# Designing a minibinder for a Pseudomonadaceae ATPase

The target is an ATPase from Pseudomonadaceae.

Target sequence: MKIERFEDLIDWTRDTHNLLARCMARCSDKHEETRAKWLLVYIADHERALAETIDKIEKHADPKALHTWIYDYLARNPVLRNQACKSYDTMTVEEISLDIFLTHNQVIDLYRSLARRAEIDGARELAEDLLRLEEHETMRLAQQVNRIHEM

Starting minibinder: DDDDEDDLRRQLLRVYSEAVAAVRELRAQGKDPSRDEVVAIVKRYGASLKSDNYYYLVQFLVANVALSLAQ

Folding the sequences together gives this model.
Amino acid sequence: MKIERFEDLIDWTRDTHNLLARCMARCSDKHEETRAKWLLVYIADHERALAETIDKIEKHADPKALHTWIYDYLARNPVLRNQACKSYDTMTVEEISLDIFLTHNQVIDLYRSLARRAEIDGARELAEDLLRLEEHETMRLAQQVNRIHEM
Amino acid sequence: DDDDEDDLRRQLLRVYSEAVAAVRELRAQGKDPSRDEVVAIVKRYGASLKSDNYYYLVQFLVANVALSLAQ
Repeated sequence: MKIERFEDLIDWTRDTHNLLARCMARCSDKHEETRAKWLLVYIADHERALAETIDKIEKHADPKALHTWIYDYLARNPVLRNQACKSYDTMTVEEISLDIFLTHNQVIDLYRSLARRAEIDGARELAEDLLRLEEHETMRLAQQVNRIHEM
Repeated sequence: DDDDEDDLRRQLLRVYSEAVAAVRELRAQGKDPSRDEVVAIVKRYGASLKSDNYYYLVQFLVANVALSLAQ
């Protein structure tokens, strides 16, 4: 496990969203169903923008928060999964929608747990900010999935 | 862990399937459930789902039921 400090977790989160963005954009080029292509393009842009926001938050974060040791927390909640590009080009709109929910669900659970356990005020506040960002963006995705169904 | 995600995925697919079937049955009776009624149906079949993200889960399920029923 290569995540030891809070900054490592934030880096992992940003990289996860960037991988989703690249993967979904590539799969949208290959997908044959018009609605699925539109959904993949939207999610790819959404994930890319989210990764950029997370990167900006990290760059302006309190170094004390970023350097907070979180190894013991991660040992109890193994967060890291192999981040592999799924074959979204073979999935239906419904399968893509549920997959992105499950991915965001895991990130939200991770930051909620960290915010709950953080003892340093700066680290807790940063974790709460990232949690609120992920929650807000997950709701935006749900709303856009609903609009795609109406197209 | 991976097993927990697979269990949630299976539960979501079950609730989705049951909710679609319930809405289709209402339509066969000449009824046309509103969005609020679809939400209630999803919540009923999803009552056993355990997730701290229940609100988002319901929103995604309702969206997928709506997709399945689109004309």

All structures here are predictions, and whether an edit strengthens, weakens or maintains binding is computed rather than measured.

## The binder's first and third helices

What happens when F60M and L67M are made together in helix 3?

Predicted affinity decreases. Both edits put flexible methionine in place of another hydrophobic residue, but neither the starting design nor this variant can be placed reliably on the target, so there are no contacts to explain the result. The starting sequence remains the working design.

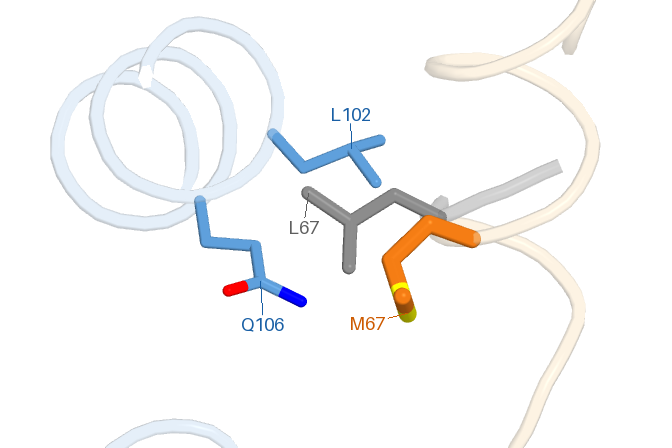
L67M is shown near target L102 and Q106, with the old binder laid onto the new pose, the old side chain gray, the new one orange and target residues blue. In every panel, a dashed line is a polar contact in that particular model; a bond that most other predictions lack is treated as absent in the text.

How does F60M fare alone?

It lowers predicted affinity and is dropped. Trading the aromatic ring for a slender chain is therefore unfavorable even without L67M, although the binding position is still too uncertain to show why.

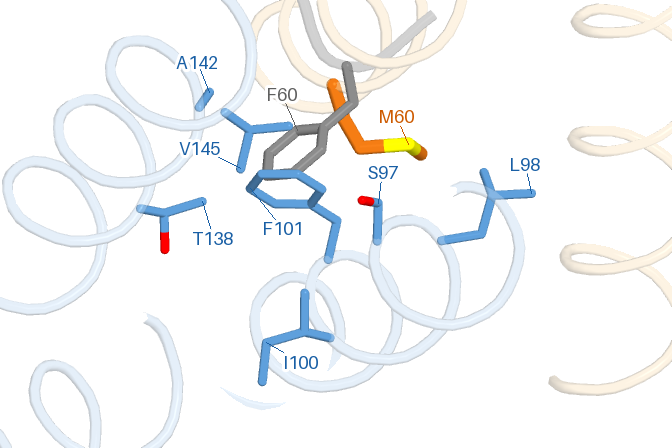
F60M is shown with target residues including F101, T138, A142 and V145.

What do E5K and L8Y do in helix 1?

Predicted affinity decreases, and neither edit is kept. One reverses a charge and the other introduces a larger, partly polar ring. With no dependable model of the complex, their effects cannot be traced or separated.

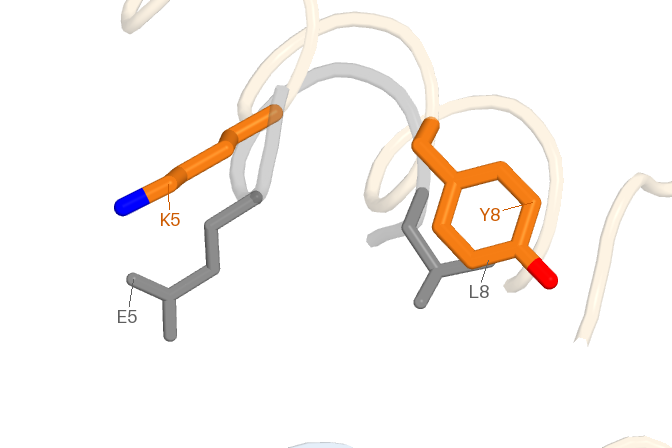
E5K and L8Y are shown with the old binder laid onto the new pose and no target residue close enough to draw.

What follows from N64I and L67I, near the end of helix 3?

Predicted affinity increases greatly, and the binder now takes a well-defined position. Its I64 rests against target E94, while I67 meets target V93, E94, V145 and H149.

Replacing polar asparagine with isoleucine extends the hydrophobic face of the helix, which plausibly suits these valines and the carbon portion of the glutamate. The gain belongs to the pair, and both edits enter the working design.

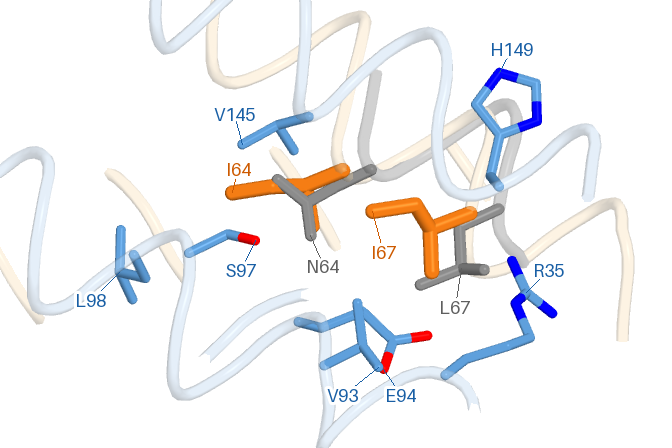
N64I and L67I are shown with target residues including V93, E94, V145 and H149.

## The loop and the start of helix 3

How does the binder respond to the loop edits D52E and N53S?

There is a large decrease in predicted affinity. In the working design, D52 lies against target R112 and forms a salt bridge with target R116, while N53 hydrogen-bonds to target N105, D109 and R112. The variant has no reliable placement.

Glutamate keeps the charge but reaches farther, and serine is shorter than asparagine, so these polar interactions may depend on exact reach. Both edits are discarded.

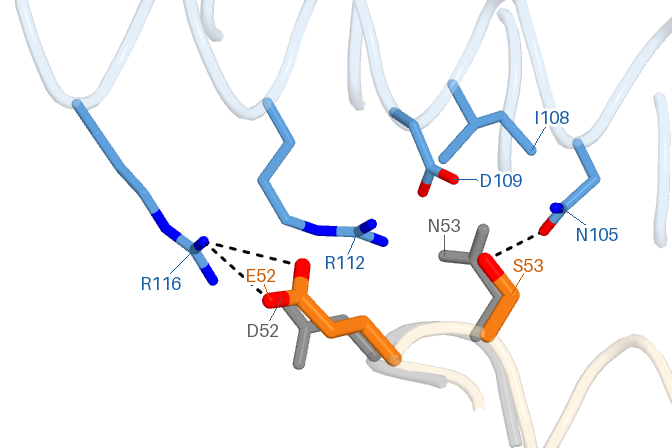
D52E and N53S are shown with target N105, I108, D109, R112 and R116.

What is the effect of Y56L, early in helix 3?

Predicted affinity rises sharply. The tyrosine lay against target E135 and M139, whereas the leucine contacts target T138 and M139. Nearby, binder N53 gains contact with target I108, and binder D52 comes close to the similarly charged target D109.

A smaller, wholly nonpolar side chain may fit better beside the methionine and let the loop settle, outweighing any repulsion. Y56L is carried forward.

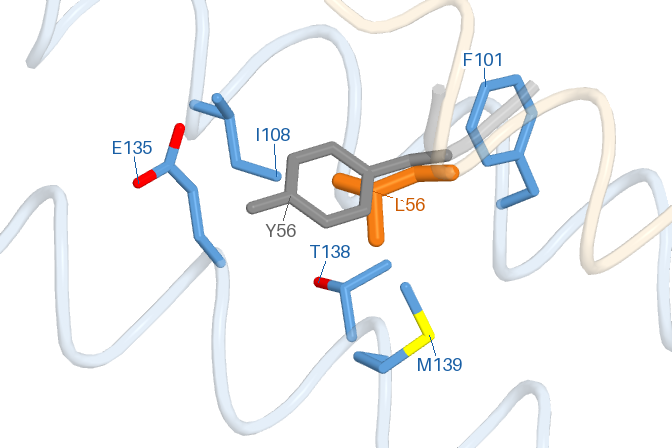
Y56L is shown with target residues including E135, T138 and M139.

## The hydrophobic face and its borders

What does I64L do to the working design?

It causes a large decrease in predicted affinity. Isoleucine touches target E94 and L98, but leucine keeps only E94. Binder F60 picks up L98, while in helix 1, R9 loses its salt bridge to target D99 and L12 loses target F101 and L102.

The two side chains are the same size and differ in where they branch. That difference appears to alter how the whole binder sits, so I64 stays.

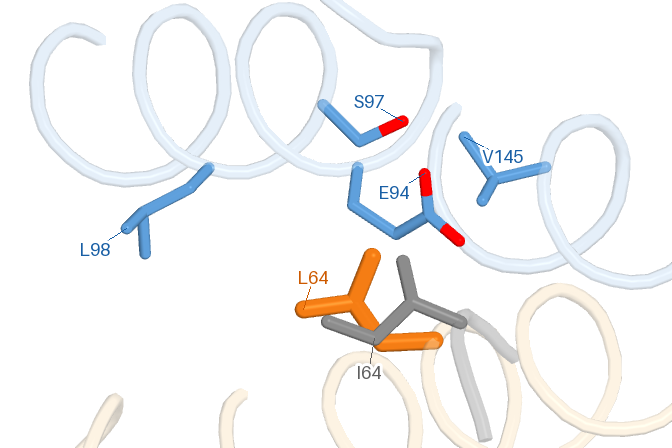
I64L is shown with target E94, S97, L98 and V145.

What happens when E5T in helix 1 accompanies F60I in helix 3?

Predicted affinity falls steeply. Threonine preserves the hydrogen bond that E5 makes to target Q106. F60, however, spans target F101, T138, L141 and A142, and isoleucine reaches only F101. Binder I64 gains target S97, but binder L12 and Y16 part from target F101 and E94, respectively.

The missing ring is the likelier cause, though this pair alone cannot establish it. Neither edit is retained.

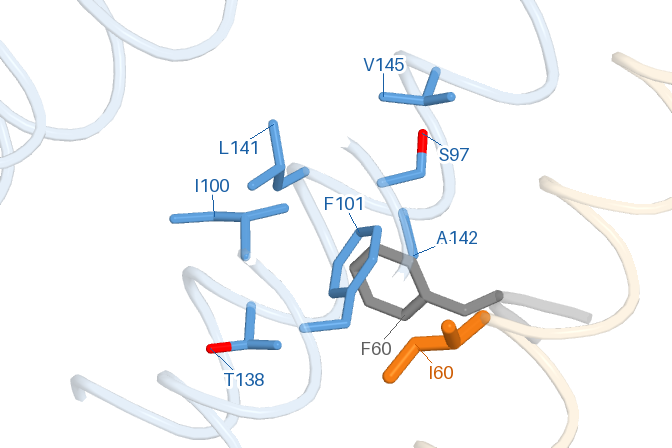
F60I is shown with target residues including F101, T138, L141 and A142.

How does A66K, late in helix 3, affect the design?

Predicted affinity is essentially unchanged. Both alanine and lysine contact target H149, and the new charge finds no salt-bridge partner. The position probably has room for a long side chain to extend into solvent. The working design keeps A66.

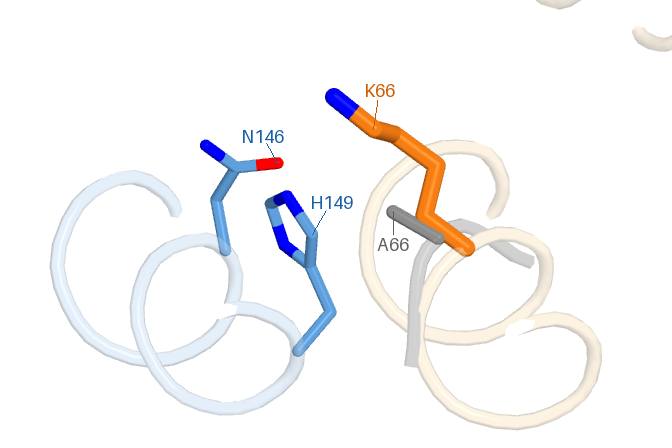
A66K is shown with target N146 and H149.

What does N53S do by itself in the loop?

Predicted affinity decreases. Asparagine hydrogen-bonds to target N105, D109 and R112 and touches target I108, while serine retains only the bond to N105.

An amide can donate and accept hydrogen bonds through separate atoms, which suits a site holding both an acid and a base. The short hydroxyl apparently cannot span it, consistent with the earlier loop variant. N53 is retained.

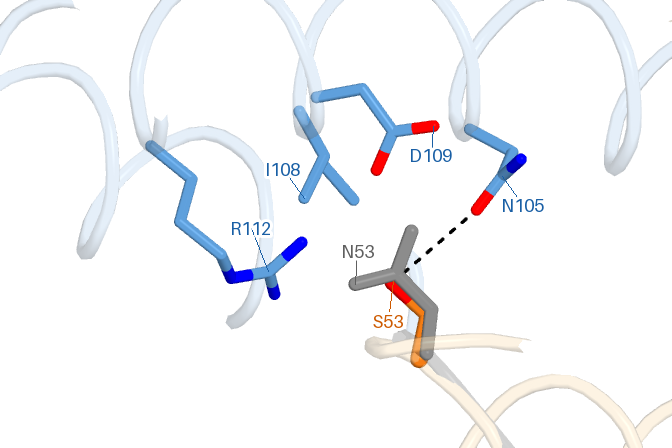
N53S is shown with target N105, I108, D109 and R112.

What comes of pairing D1Q at the N-terminus with A63I in helix 3?

The pair lowers predicted affinity. Binder D1 only grazes target R81, and glutamine similarly brushes target P78 and R81. Isoleucine at binder position 63 adds target A142 to alanine's contacts with V145 and N146. Binder I64 and I67 also gain contacts, but L12 loses target F101 and Y16 loses target E94.

The extra bulk may tilt the binder, trading helix 1 packing for helix 3 packing, although D1Q could also contribute. Both edits are set aside.

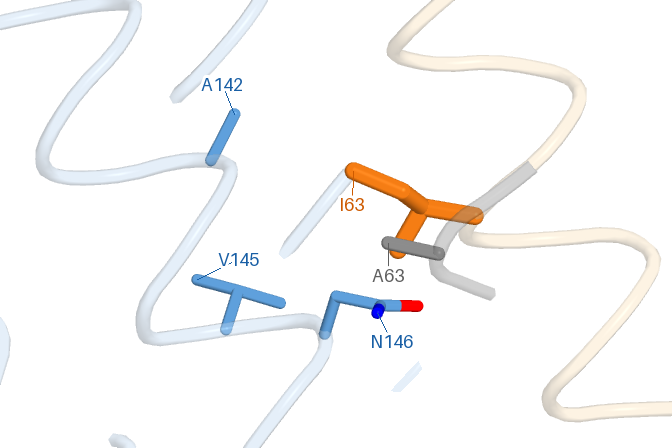
A63I is shown with target A142, V145 and N146.

What if L56Y and I67L restore the starting residues at these helix 3 positions?

Predicted affinity decreases greatly. This time tyrosine contacts target F101, N105, I108 and T138 and hydrogen-bonds to N105, but leaves M139. Binder N53 loses target I108, and binder F60 exchanges target T138 for L98. Leucine at binder position 67 keeps target V93, I148 and H149 but loses V145.

Tyrosine has now fared worse than leucine in different arrangements, suggesting that its bulk disturbs neighboring contacts. The separate cost of I67L is unknown. L56 and I67 stay.

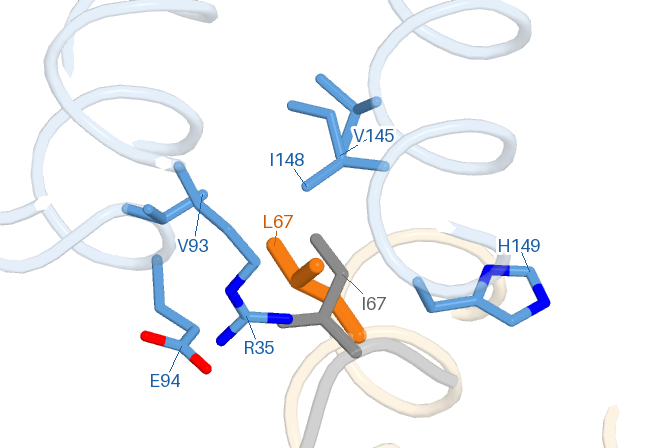
I67L is shown with target residues including V93, V145, I148 and H149.

How does I64L fare when combined with S68L, one helical turn away?

Predicted affinity drops heavily. L64 again misses target L98, and binder R9 and L12 lose the same contacts as with I64L alone. Binder S68 hydrogen-bonds to target E94, which leucine cannot do with its side chain, and L68 hardly reaches that residue.

I64L is enough to account for a large decrease, so the value of the serine's bond remains uncertain. Neither edit is adopted.

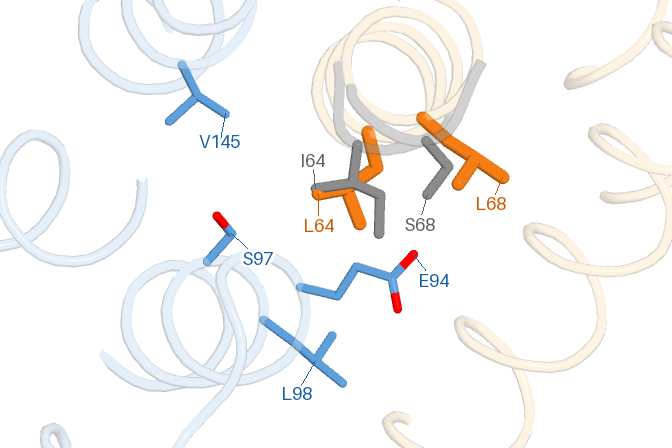
I64L and S68L are shown with target E94, S97, L98 and V145.

## Around target Q106, F101 and H149

What is the result of E5S in helix 1?

Predicted affinity stays about the same. The glutamate's hydrogen bond to target Q106 disappears, and serine makes no consistent contact. That bond probably adds little, perhaps because water can satisfy the same groups. The working design keeps E5.

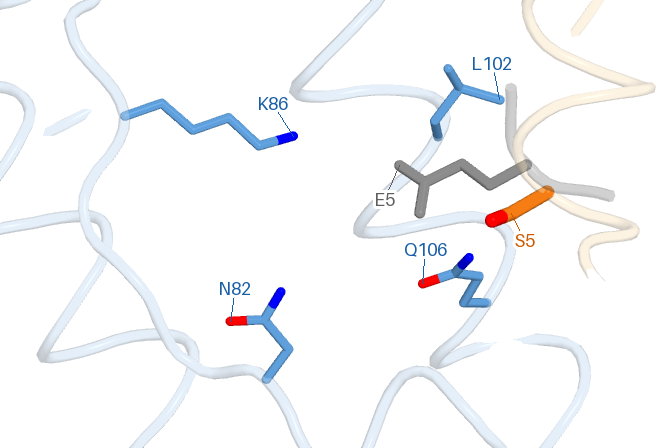
E5S is shown with target N82, K86, L102 and Q106.

What does F60I do with no accompanying edit?

Predicted affinity decreases sharply. Isoleucine again keeps target F101 while losing T138, L141 and A142. Binder L12 and L57 also lose target F101, and binder A63 loses target V145.

F60I is thus sufficient to explain the earlier result with E5T. Since methionine also fared worse here, the site seems to need the broad ring, which may support the surrounding packing. F60 remains.

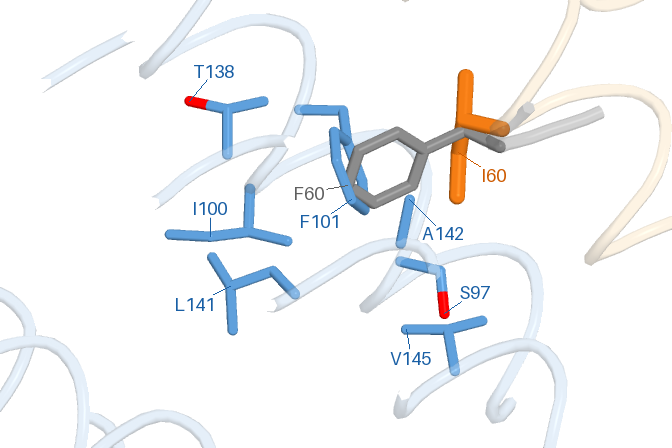
F60I is shown with target residues including F101, T138, L141 and A142.

How do L8F in helix 1 and L57R in helix 3 work out together?

They bring a large decrease in predicted affinity. Binder L8 had rested on target L102 and binder L57 on target F101, but the variant cannot be positioned with confidence.

Arginine would bring a charge to a hydrophobic contact, and phenylalanine could crowd its site. Either might be responsible, and both are dropped.

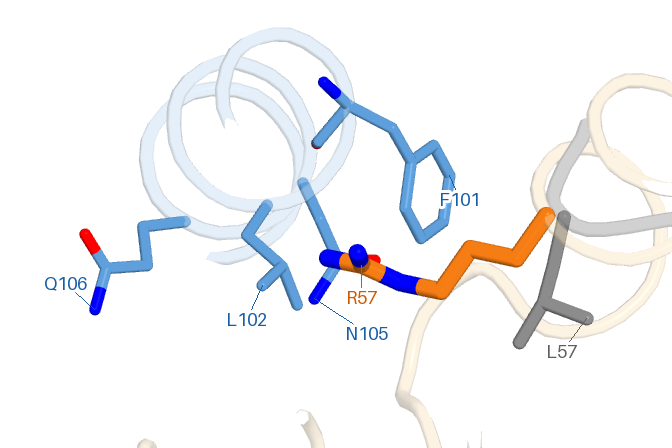
L57R is shown near target F101, L102, N105 and Q106, with the variant laid onto the earlier design's pose.

What do L57M and A70S do at opposite ends of helix 3?

Predicted affinity increases. Methionine preserves leucine's contact with target F101, and its flexible, sulfur-containing chain may fit the ring well. Serine preserves alanine's contact with target H149 and adds a hydrogen bond to target R35.

That bond is a plausible source of the gain, but neither edit is tested alone. Both join the working design.

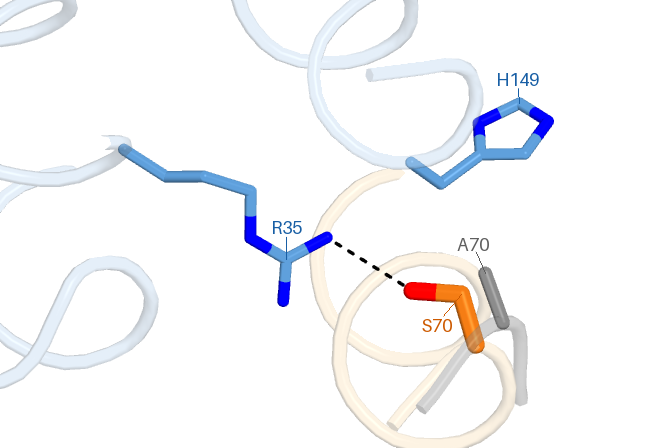
A70S is shown with target R35 and H149.

## The complete interface

This last variant is the best overall. It carries Y56L, L57M, N64I, L67I and A70S, and has a confidently modelled interface and much higher predicted affinity than the start.

Final sequence: DDDDEDDLRRQLLRVYSEAVAAVRELRAQGKDPSRDEVVAIVKRYGASLKSDNYYLMVQFLVAIVAISLSQ

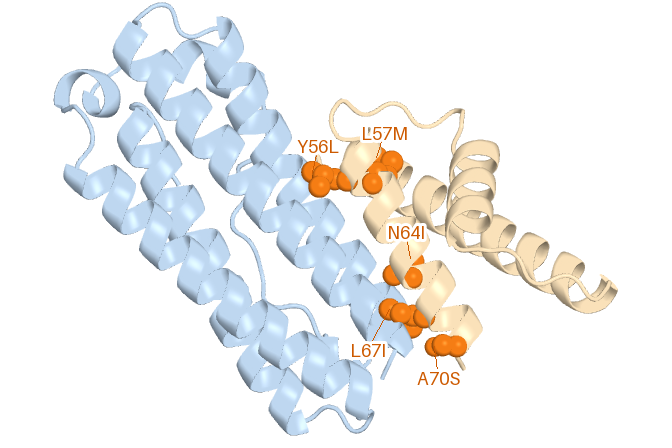
The final complex is shown with the target pale blue, the binder pale orange and side chains that differ from the start as orange spheres.

The predictions favor a hydrophobic face on binder helix 3 with closely matched shapes. It has phenylalanine at 60 against target F101, T138, L141 and A142, leucine at 56 beside target T138 and M139, and a nonpolar chain such as methionine at 57 against target F101. Isoleucine is favored at 64, by target E94, and is the best-supported choice at 67, among target V93, V145, I148 and H149. Binder L8, L12 and L13 extend the packing across target L98, F101 and L102.

Around that face, the favored design uses polar partners: binder D52 for target R116, N53 for target N105, D109 and R112, R9 for target D99, and serines at 68 and 70 for target E94 and R35. Of these, only N53 is tested alone. Binder positions 5 and 66 tolerate serine and lysine, respectively.

The predictions argue against removing the ring at binder position 60, putting leucine at 64 or tyrosine at 56, and shortening N53. Paired edits give more tentative warnings against extra bulk at 8 or 63, a charge at 57 and a longer acid at 52.